The target was a DUF1462 family protein from the Terrabacteria group: MEQPVTVRIFGTLIACREGTVDAWRDTAAFARRALGKRFGNRVAVEYYALFSPEMDRFPEVVALVAAGQGQVPLVFVEGELLSSGGKVSVPDIRRRLEAIGLKPQL

The starting binder was this nanobody, numbered sequentially along its chain: EVQLVESGGGLVQPGGSLRLSCAASDYTPGSNSDGWYRQAPGKGREFVAAIEGNDRIVYADSVKGRFTISRDNSKNTVYLQMNSLRAEDTAVYYCAAGVNSDGLTVYWGQGTQVTVSS

Structure prediction before any mutation:
């Protein structure tokens, strides 16, 4: 079986005056649904919180952030940084996936 | 700009205790997630503990039951109480803070050395 192409999104909780929300987790869930509709099982979208033990799987991401070379949210496609800071762009992710060879499903 | 300064590191015997402090400047209390990472010689930084902006607390499995994270918003300070220390806890401990913004930056302190000598 072919392994799916992996999209990894790294975020933190967003604090506001009324409390905190996990808006980046919700954005990742939306991206997962949109990309899954277009590419099916050939794409896997993962979300990781920077203040969590799961980050031990990604020492290179921790190092990048610790060096001041990345801002949340970070988006990686197959281990390669797509974006840092700003918004998570589903159109940009889709274009990168197509550029590396994923075809839309019908 | 947020500045983080760690203190409280030192040399301790196995089974001993230390309390680390991370004093923060220039941020609104309760508006961020705070945490601790550590880095042993020749290894990458590994997660230790965090207290999130919603006050949820998370620990690495290797420190659960031994370490306690807390926060004093009146002093803009995060603490890590480390009990039952082991040689494997030897590392430079870094505090980190994530602040809400469109261009969210994670800020890091300079680190404080903890050495558990057998």
């Amino acid at each position: 079986m072919e392994q799916p192409v992996t999209v990894r999104i790294f975020g933190t909780l967003i604090a506001c005056r009324e409390g905190t929300v996990d808006a980046w987790r919700d954005t990742a869930a939306f991206a997962r649904r949109a990309l899954g509709k277009r590419f099916g099982n050939r794409v896997a979208v993962e979300y990781y919180a920077l203040f969590s033990p799961e980050m031990d799987r990604f020492p290179e991401v921790v190092a990048l952030v610790a060096a001041g070379q990345g801002q949340v949210p970070l988006v990686f496609v197959e281990g390669e940084l797509l974006s840092s800071g700003g918004k998570v762009s589903v159109p940009d992710i889709r274009r990168r996936l197509e550029a590396i060879g994923l075809k839309p499903q019908l | 700009e947020v500045q983080l300064v760690e203190s409280g590191g030192g040399l301790v015997q196995p089974g001993g205790s230390l309390r680390l402090s991370c004093a923060a400047s220039d941020y609104t209390p309760g508006s961020n997630s705070d945490g601790w990472y550590r880095q042993a010689p020749g290894k990458g930084r590994e997660f230790v503990a965090a207290i999130e902006g919603n006050d949820r607390i998370v620990y690495a499995d290797s420190v659960k039951g031994r370490f306690t994270i807390s926060r004093d918003n009146s002093k803009n300070t995060v603490y890590l109480q480390m009990n039952s220390l082991r040689a494997e806890d030897t590392a430079v401990y870094y505090c980190a803070a994530g602040v809400n913004s469109d261009g969210l930056t994670v800020y890091w302190g300079q680190g404080t050395q903890v050495t558990v000598s057998s």

Every structure and binding outcome here was computed, not measured.

The first variant carried D102Y, in CDR3, and its predicted interaction kept about the strength of the starting design. The binder's Asp102 had made no consistent contact, and tyrosine only grazed the target's Gln71, so the ring seemed to have little to hold. The starting design remained the parent, the best design so far and the one to be mutated next.

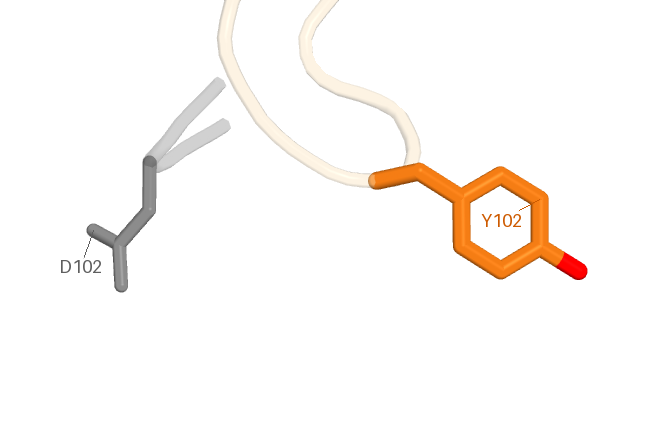
D102Y, with the old binder laid onto the new pose, the old side chain gray and the new one orange; target residues, otherwise blue, are too distant to be drawn. Dashes in these pictures mark polar contacts in a single prediction; some don't hold up in repeat predictions, and the text doesn't count them.

Following V58D in CDR2 and V106I in CDR3, predicted binding was enhanced. Asp58 lay against the target's Pro53, as valine had. At position 106, valine had reached only the target's Val65, whereas isoleucine also met Leu50, Phe51 and Val72. An extra methyl group plausibly filled this hydrophobic patch better, although the mutations were not tested apart. Both were carried forward.

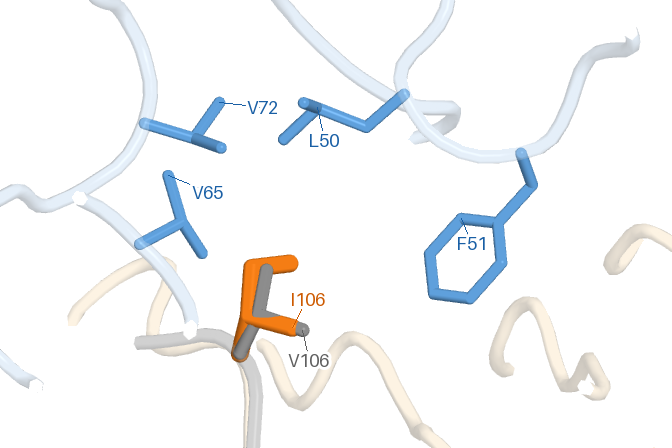
V106I among the target's Leu50, Phe51, Val65 and Val72.

The likely effect of N100R, in CDR3, was that modelled binding got neither stronger nor weaker. Asparagine's hydrogen bond to the backbone of the target's Ala15 gave way to simple contact with that residue, and the binder's Ala96 and Leu104 lost touch with the target's Phe51 and Trp24, respectively. These losses apparently cost little. The parent kept Asn100.

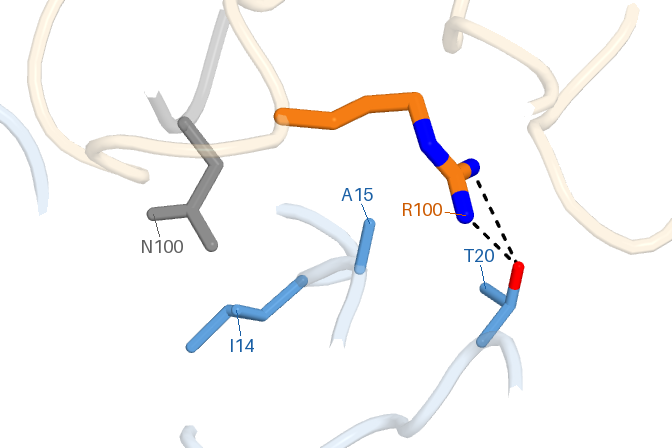
N100R beside the target's Ile14, Ala15 and Thr20.

S31I in CDR1 with E52F in CDR2 was predicted to make the nanobody a far looser binder than the parent. Position 31 hardly reached the target either way, and Phe52 met the target's Leu13 and Phe51 just as glutamate had. The binder's Ser33 gained a hydrogen bond, but its Arg45, Asn54 and Asp58 lost contacts, so the added bulk may have disturbed the wider fit. Neither mutation was kept.

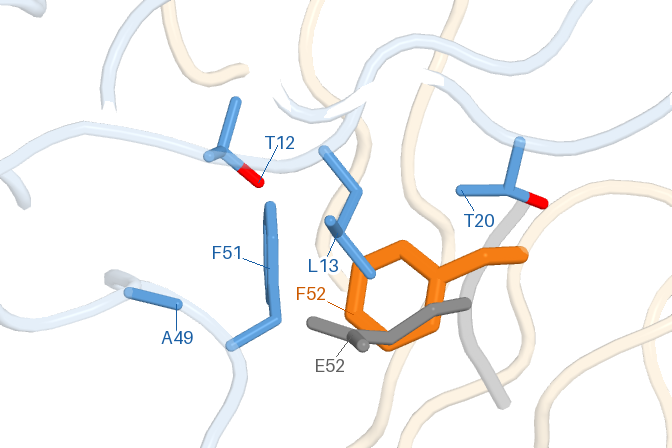
E52F with the target's Thr12, Leu13, Thr20, Ala49 and Phe51.

The variant with N54G in CDR2 and A96D in CDR3 lost a great deal of predicted strength against the parent. The binder's Asn54 had rested on the target's Leu13, and its Ala96 on the target's Phe51. This variant could not be placed reliably, so its contacts were unknown. Burying a carboxylate against an aromatic ring is usually costly, but losing the asparagine could also have mattered. The parent stood.

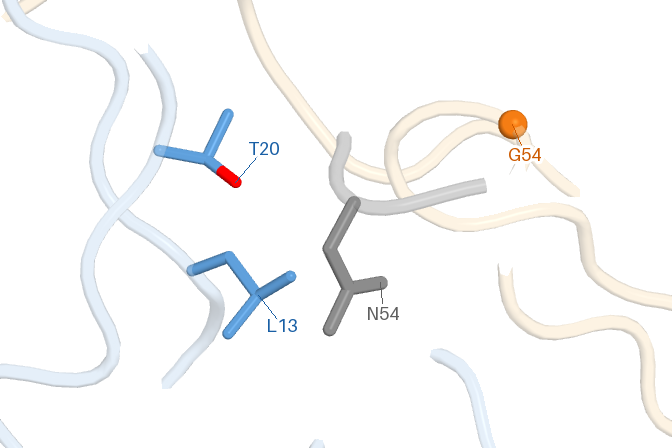
N54G near the target's Leu13 and Thr20, with the variant laid onto the parent's pose.

Following S33N, in CDR1, modelled binding was enhanced. Serine had hydrogen-bonded to the target's Thr12; asparagine bonded instead to the backbone of Leu13 while staying against Phe51. The longer amide probably reached a better-placed partner. The gain came even though the binder's Asn100 lost its hydrogen bond and Leu104 traded packing against the target's Trp24 and Val72 for Gln71. This variant became the parent.

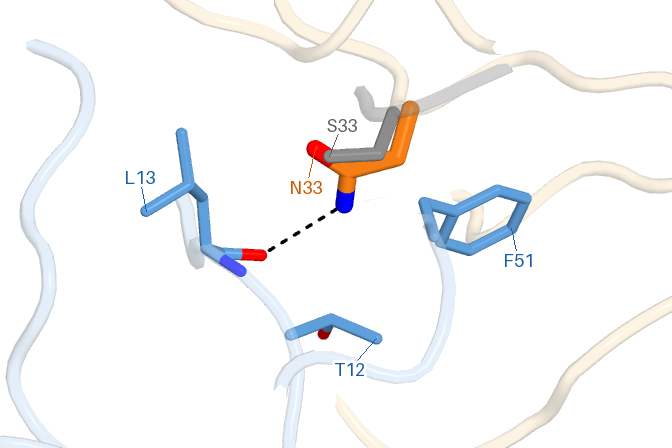
S33N next to the target's Thr12, Leu13 and Phe51.

The predicted effect of D34T in CDR1 with I106L in CDR3 was that binding got weaker. Position 34 only brushed the target's Phe51, before and after. Leu106 still met the target's Phe51, Val65 and Val72 but no longer Leu50. Leucine and isoleucine differ only in branching, so shape may have mattered here, though D34T could have contributed. Both were dropped.

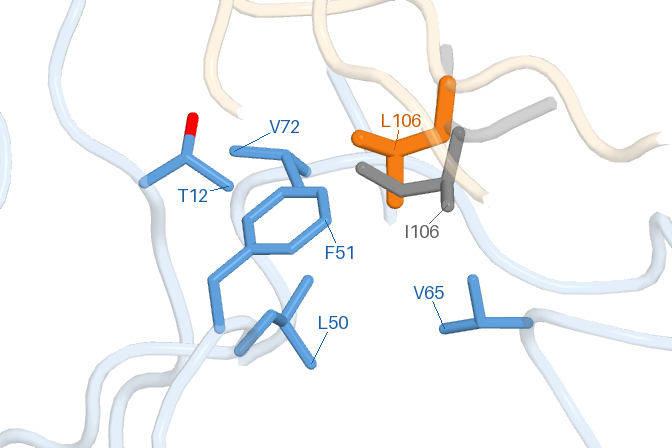
I106L with the target's Thr12, Leu50, Phe51, Val65 and Val72.

N33K, in CDR1, was predicted to make for a far looser binder. It removed the amide that had bonded to the backbone of the target's Leu13, and no dependable complex emerged. A long, charged lysine presumably fitted poorly beside the target's Phe51, where a compact, neutral side chain had sat. Asn33 stayed.

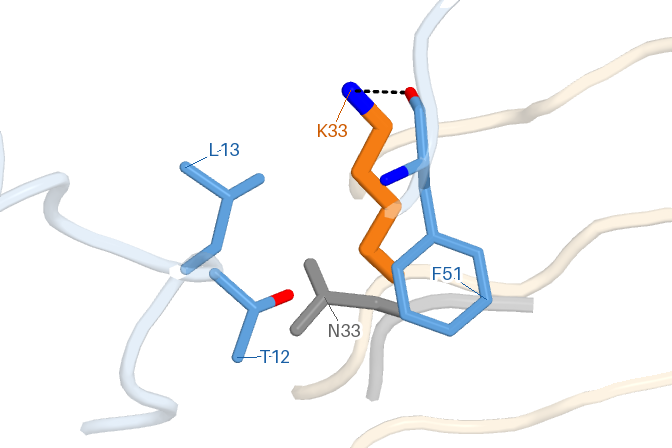
N33K with the target's Thr12, Leu13 and Phe51.

The interaction made by the T105V variant, in CDR3, was predicted to be far weaker than the parent's. Threonine had hydrogen-bonded to the target's Gln71, and with valine the binding arrangement became uncertain. Valine has nearly the same shape, with a methyl in place of the hydroxyl, which suggested that this position preferred a polar side chain. The mutation was discarded.

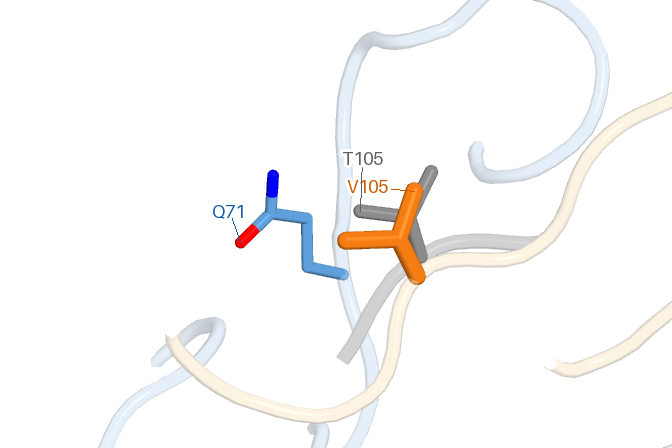
T105V beside the target's Gln71.

Following G53T and D58Y, both in CDR2, computed binding was reduced. Glycine had skimmed the target's Leu13 and Thr20, whereas threonine settled against Ala15. Tyrosine met the target's Pro53, as aspartate had. The binder's Asn100 regained its hydrogen bond, but it lost some packing, as did Glu52 and Leu104. This mixed exchange offered no clear cause, and the parent was retained.

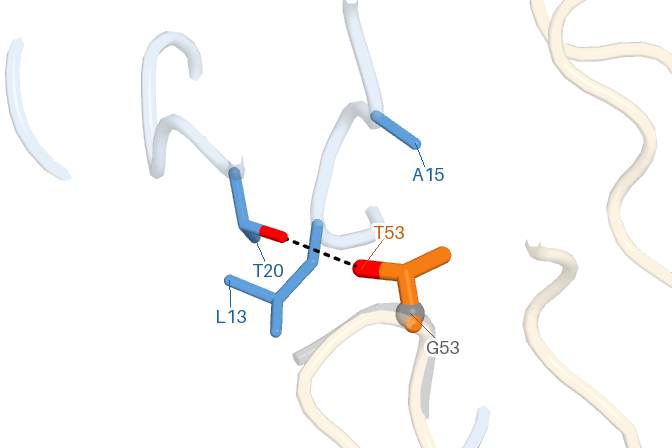
G53T near the target's Leu13, Ala15 and Thr20.

The computed effect of S31Y and N33P, both in CDR1, was that binding got much weaker. Tyr31 made only glancing contact, like the serine before it. Pro33 lay against the target's Thr12 and Phe51, but the hydrogen bond to the Leu13 backbone was gone. Proline cannot donate such a bond and also constrains a loop, either of which may have contributed. Neither mutation went forward.

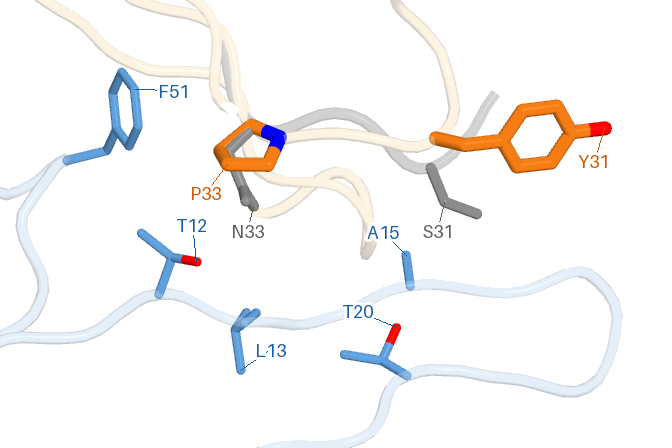
N33P and S31Y with the target's Thr12, Leu13, Ala15, Thr20 and Phe51.

E52Y with Y59F, both in CDR2, made the nanobody, as modelled, a much looser binder. Position 59 stayed at the fringe of the target's Pro53. Tyr52 kept contact with the target's Leu13 and exchanged packing against Phe51 for a hydrogen bond to its backbone. Despite some new contacts elsewhere, the binder's Asn54 left the target's Leu13, and its Leu104 and Thr105 released the target's Gln71. A ring at 52 may again have shifted the fit. The parent was unchanged.

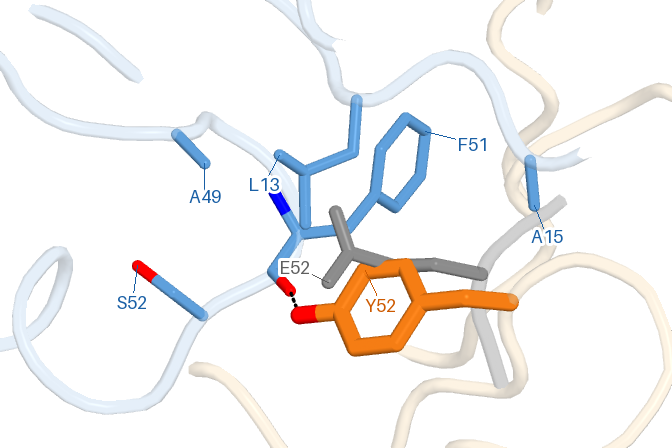
E52Y with the target's Leu13, Ala15, Ala49, Phe51 and Ser52.

The G103L and I106G variant, mutated twice in CDR3, fell far below the parent in predicted strength. Gly103 had lain just within reach of the target's Ile14, Trp24 and Val72, while Ile106 had filled the patch around the target's Leu50 and Val65. No trustworthy pose was found. Emptying that patch was a plausible cause, as was crowding from Leu103. Both mutations were set aside.

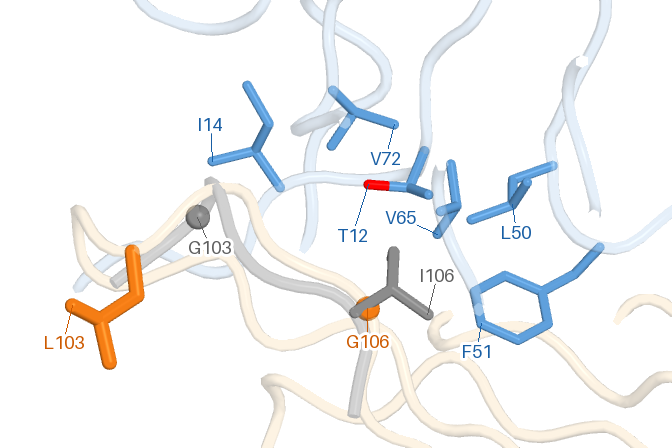
I106G and G103L with the target's Ile14, Leu50, Phe51, Val65 and Val72.

Following L104F and T105Q, in CDR3, expected binding was reduced. Phe104 spread over the target's Thr12, Trp24 and Val72, but the backbone-to-backbone hydrogen bond with Val72 disappeared. Gln105 only grazed the target's Gln71, to which threonine had bonded. The new aromatic contacts perhaps failed to repay the disturbance to the loop, though neither mutation could be blamed alone. The parent stood.

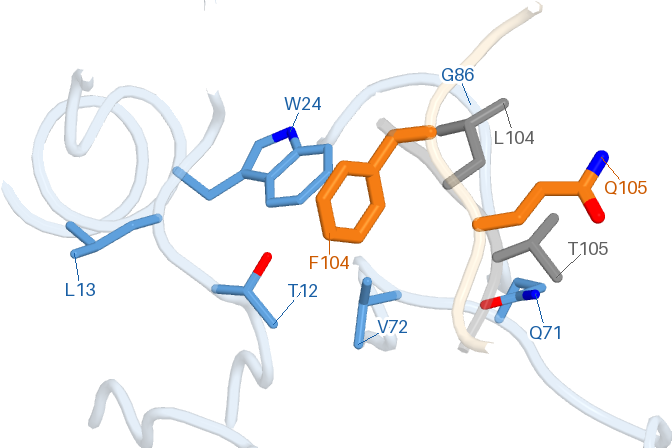
L104F and T105Q near the target's Thr12, Trp24, Gln71 and Val72.

The predicted effect of A50Q, in CDR2, was that binding got far weaker. The binder's Ala50 had sat directly against the target's Phe51, and the glutamine variant could not be positioned with confidence. Most likely, a space that suited a methyl group could not take a longer, polar side chain. Alanine was kept.

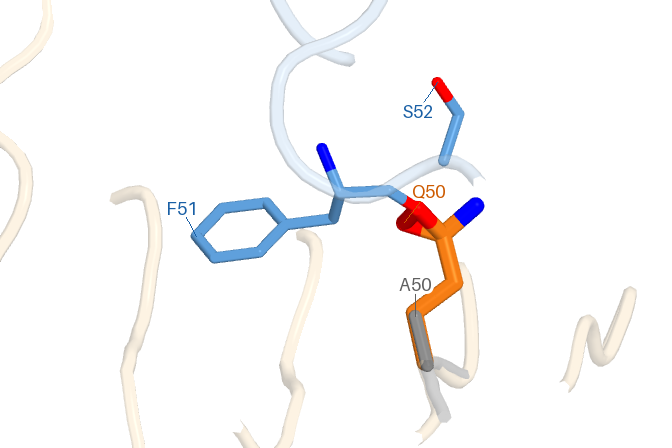
A50Q beside the target's Phe51 and Ser52.

A96L with T105K, both in CDR3, was predicted to make the nanobody a tighter binder than the parent. Alanine had touched only the target's Phe51, and leucine reached Leu50 as well, plausibly extending the hydrophobic core. Lys105 gave up the hydrogen bond to the target's Gln71, so that bond was dispensable in this combination, where the position remained polar. The binder's Asn100 also regained its bond to the backbone of the target's Ala15. The contributions could not be separated, and both mutations entered the parent.

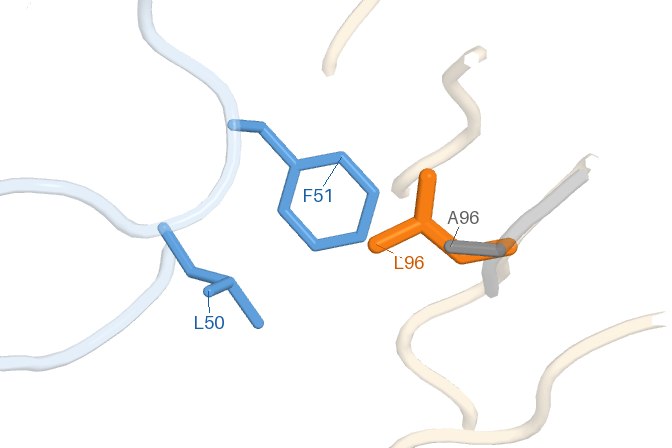
A96L beside the target's Leu50 and Phe51.

The variant with G53P in CDR2 and I106V in CDR3 lost predicted strength against this parent. The new proline met the target's Leu13 and Ala15, where glycine had made little contact. Val106 kept the target's Leu50 and gained a backbone hydrogen bond to Gln71, but let go of Phe51, Val65 and Val72. That fitted a preference for isoleucine, although proline may also have strained CDR2. Neither was adopted.

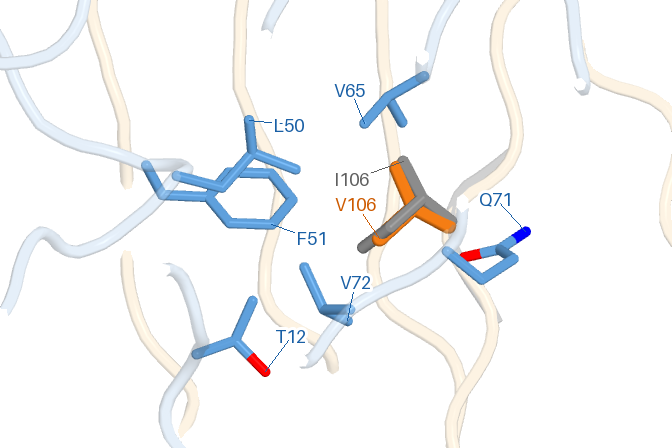
I106V with the target's Leu50, Phe51, Val65, Gln71 and Val72.

Following G35N in CDR1 and E52R in CDR2, predicted binding was sharply reduced. The binder's Gly35 had just skirted the target's Phe51, and its Glu52 had leaned on that ring and on the target's Leu13. Without a reliable pose, the cause stayed open: both mutations added bulk near the ring, and one reversed a charge. Both were rejected.

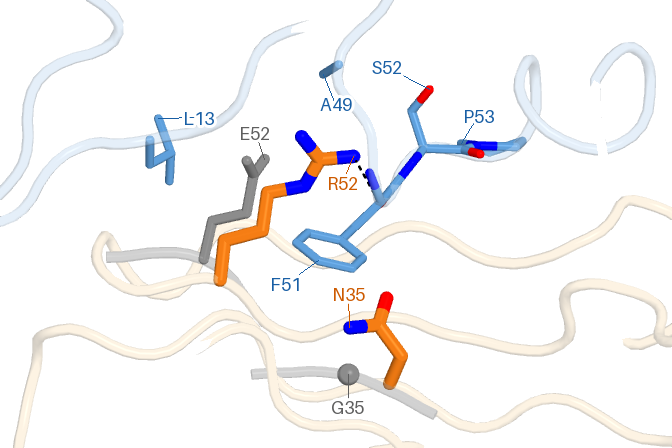
E52R and G35N with the target's Leu13, Ala49, Phe51, Ser52 and Pro53.

The best design overall therefore carried S33N, V58D, A96L, T105K and V106I. It was predicted to bind far better than the starting nanobody, with a confidently modelled interface.

Its sequence was: EVQLVESGGGLVQPGGSLRLSCAASDYTPGSNNDGWYRQAPGKGREFVAAIEGNDRIDYADSVKGRFTISRDNSKNTVYLQMNSLRAEDTAVYYCLAGVNSDGLKIYWGQGTQVTVSS

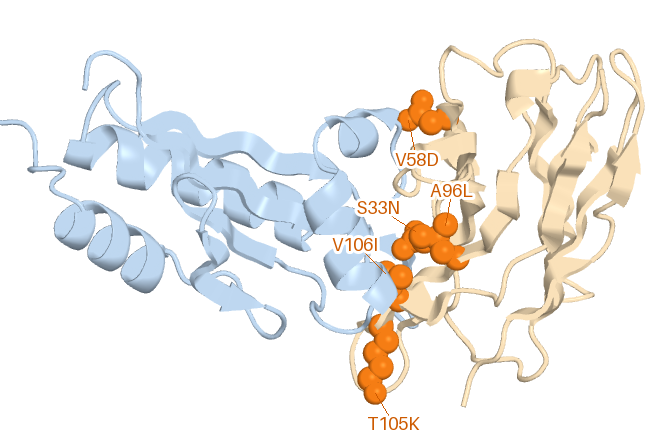
The whole final complex, with the target pale blue, the binder pale orange and the side chains that differ from the start as orange spheres.

So what did this target want? The predictions favored close hydrophobic cover of its Leu50, Phe51, Val65 and Val72, with isoleucine at binder position 106, leucine at 96 and a small alanine at 50. The binder's framework residues Tyr37, Phe47 and Trp108, never varied, extended that cover toward the target's Pro53, Val62 and Ala66.

Around this core, the predictions favored asparagine at binder position 33, bonded to the backbone of the target's Leu13, the only gain traced to a single mutation. They also favored a polar residue at 105, and tolerated arginine at 100 and tyrosine at 102.

They went against lysine at binder position 33, glutamine at 50 and valine at 105. Less certainly, because those mutations came in pairs, they went against a negative charge at 96, aromatic rings or arginine in place of Glu52, replacing Gly53, and shrinking or rebranching Ile106.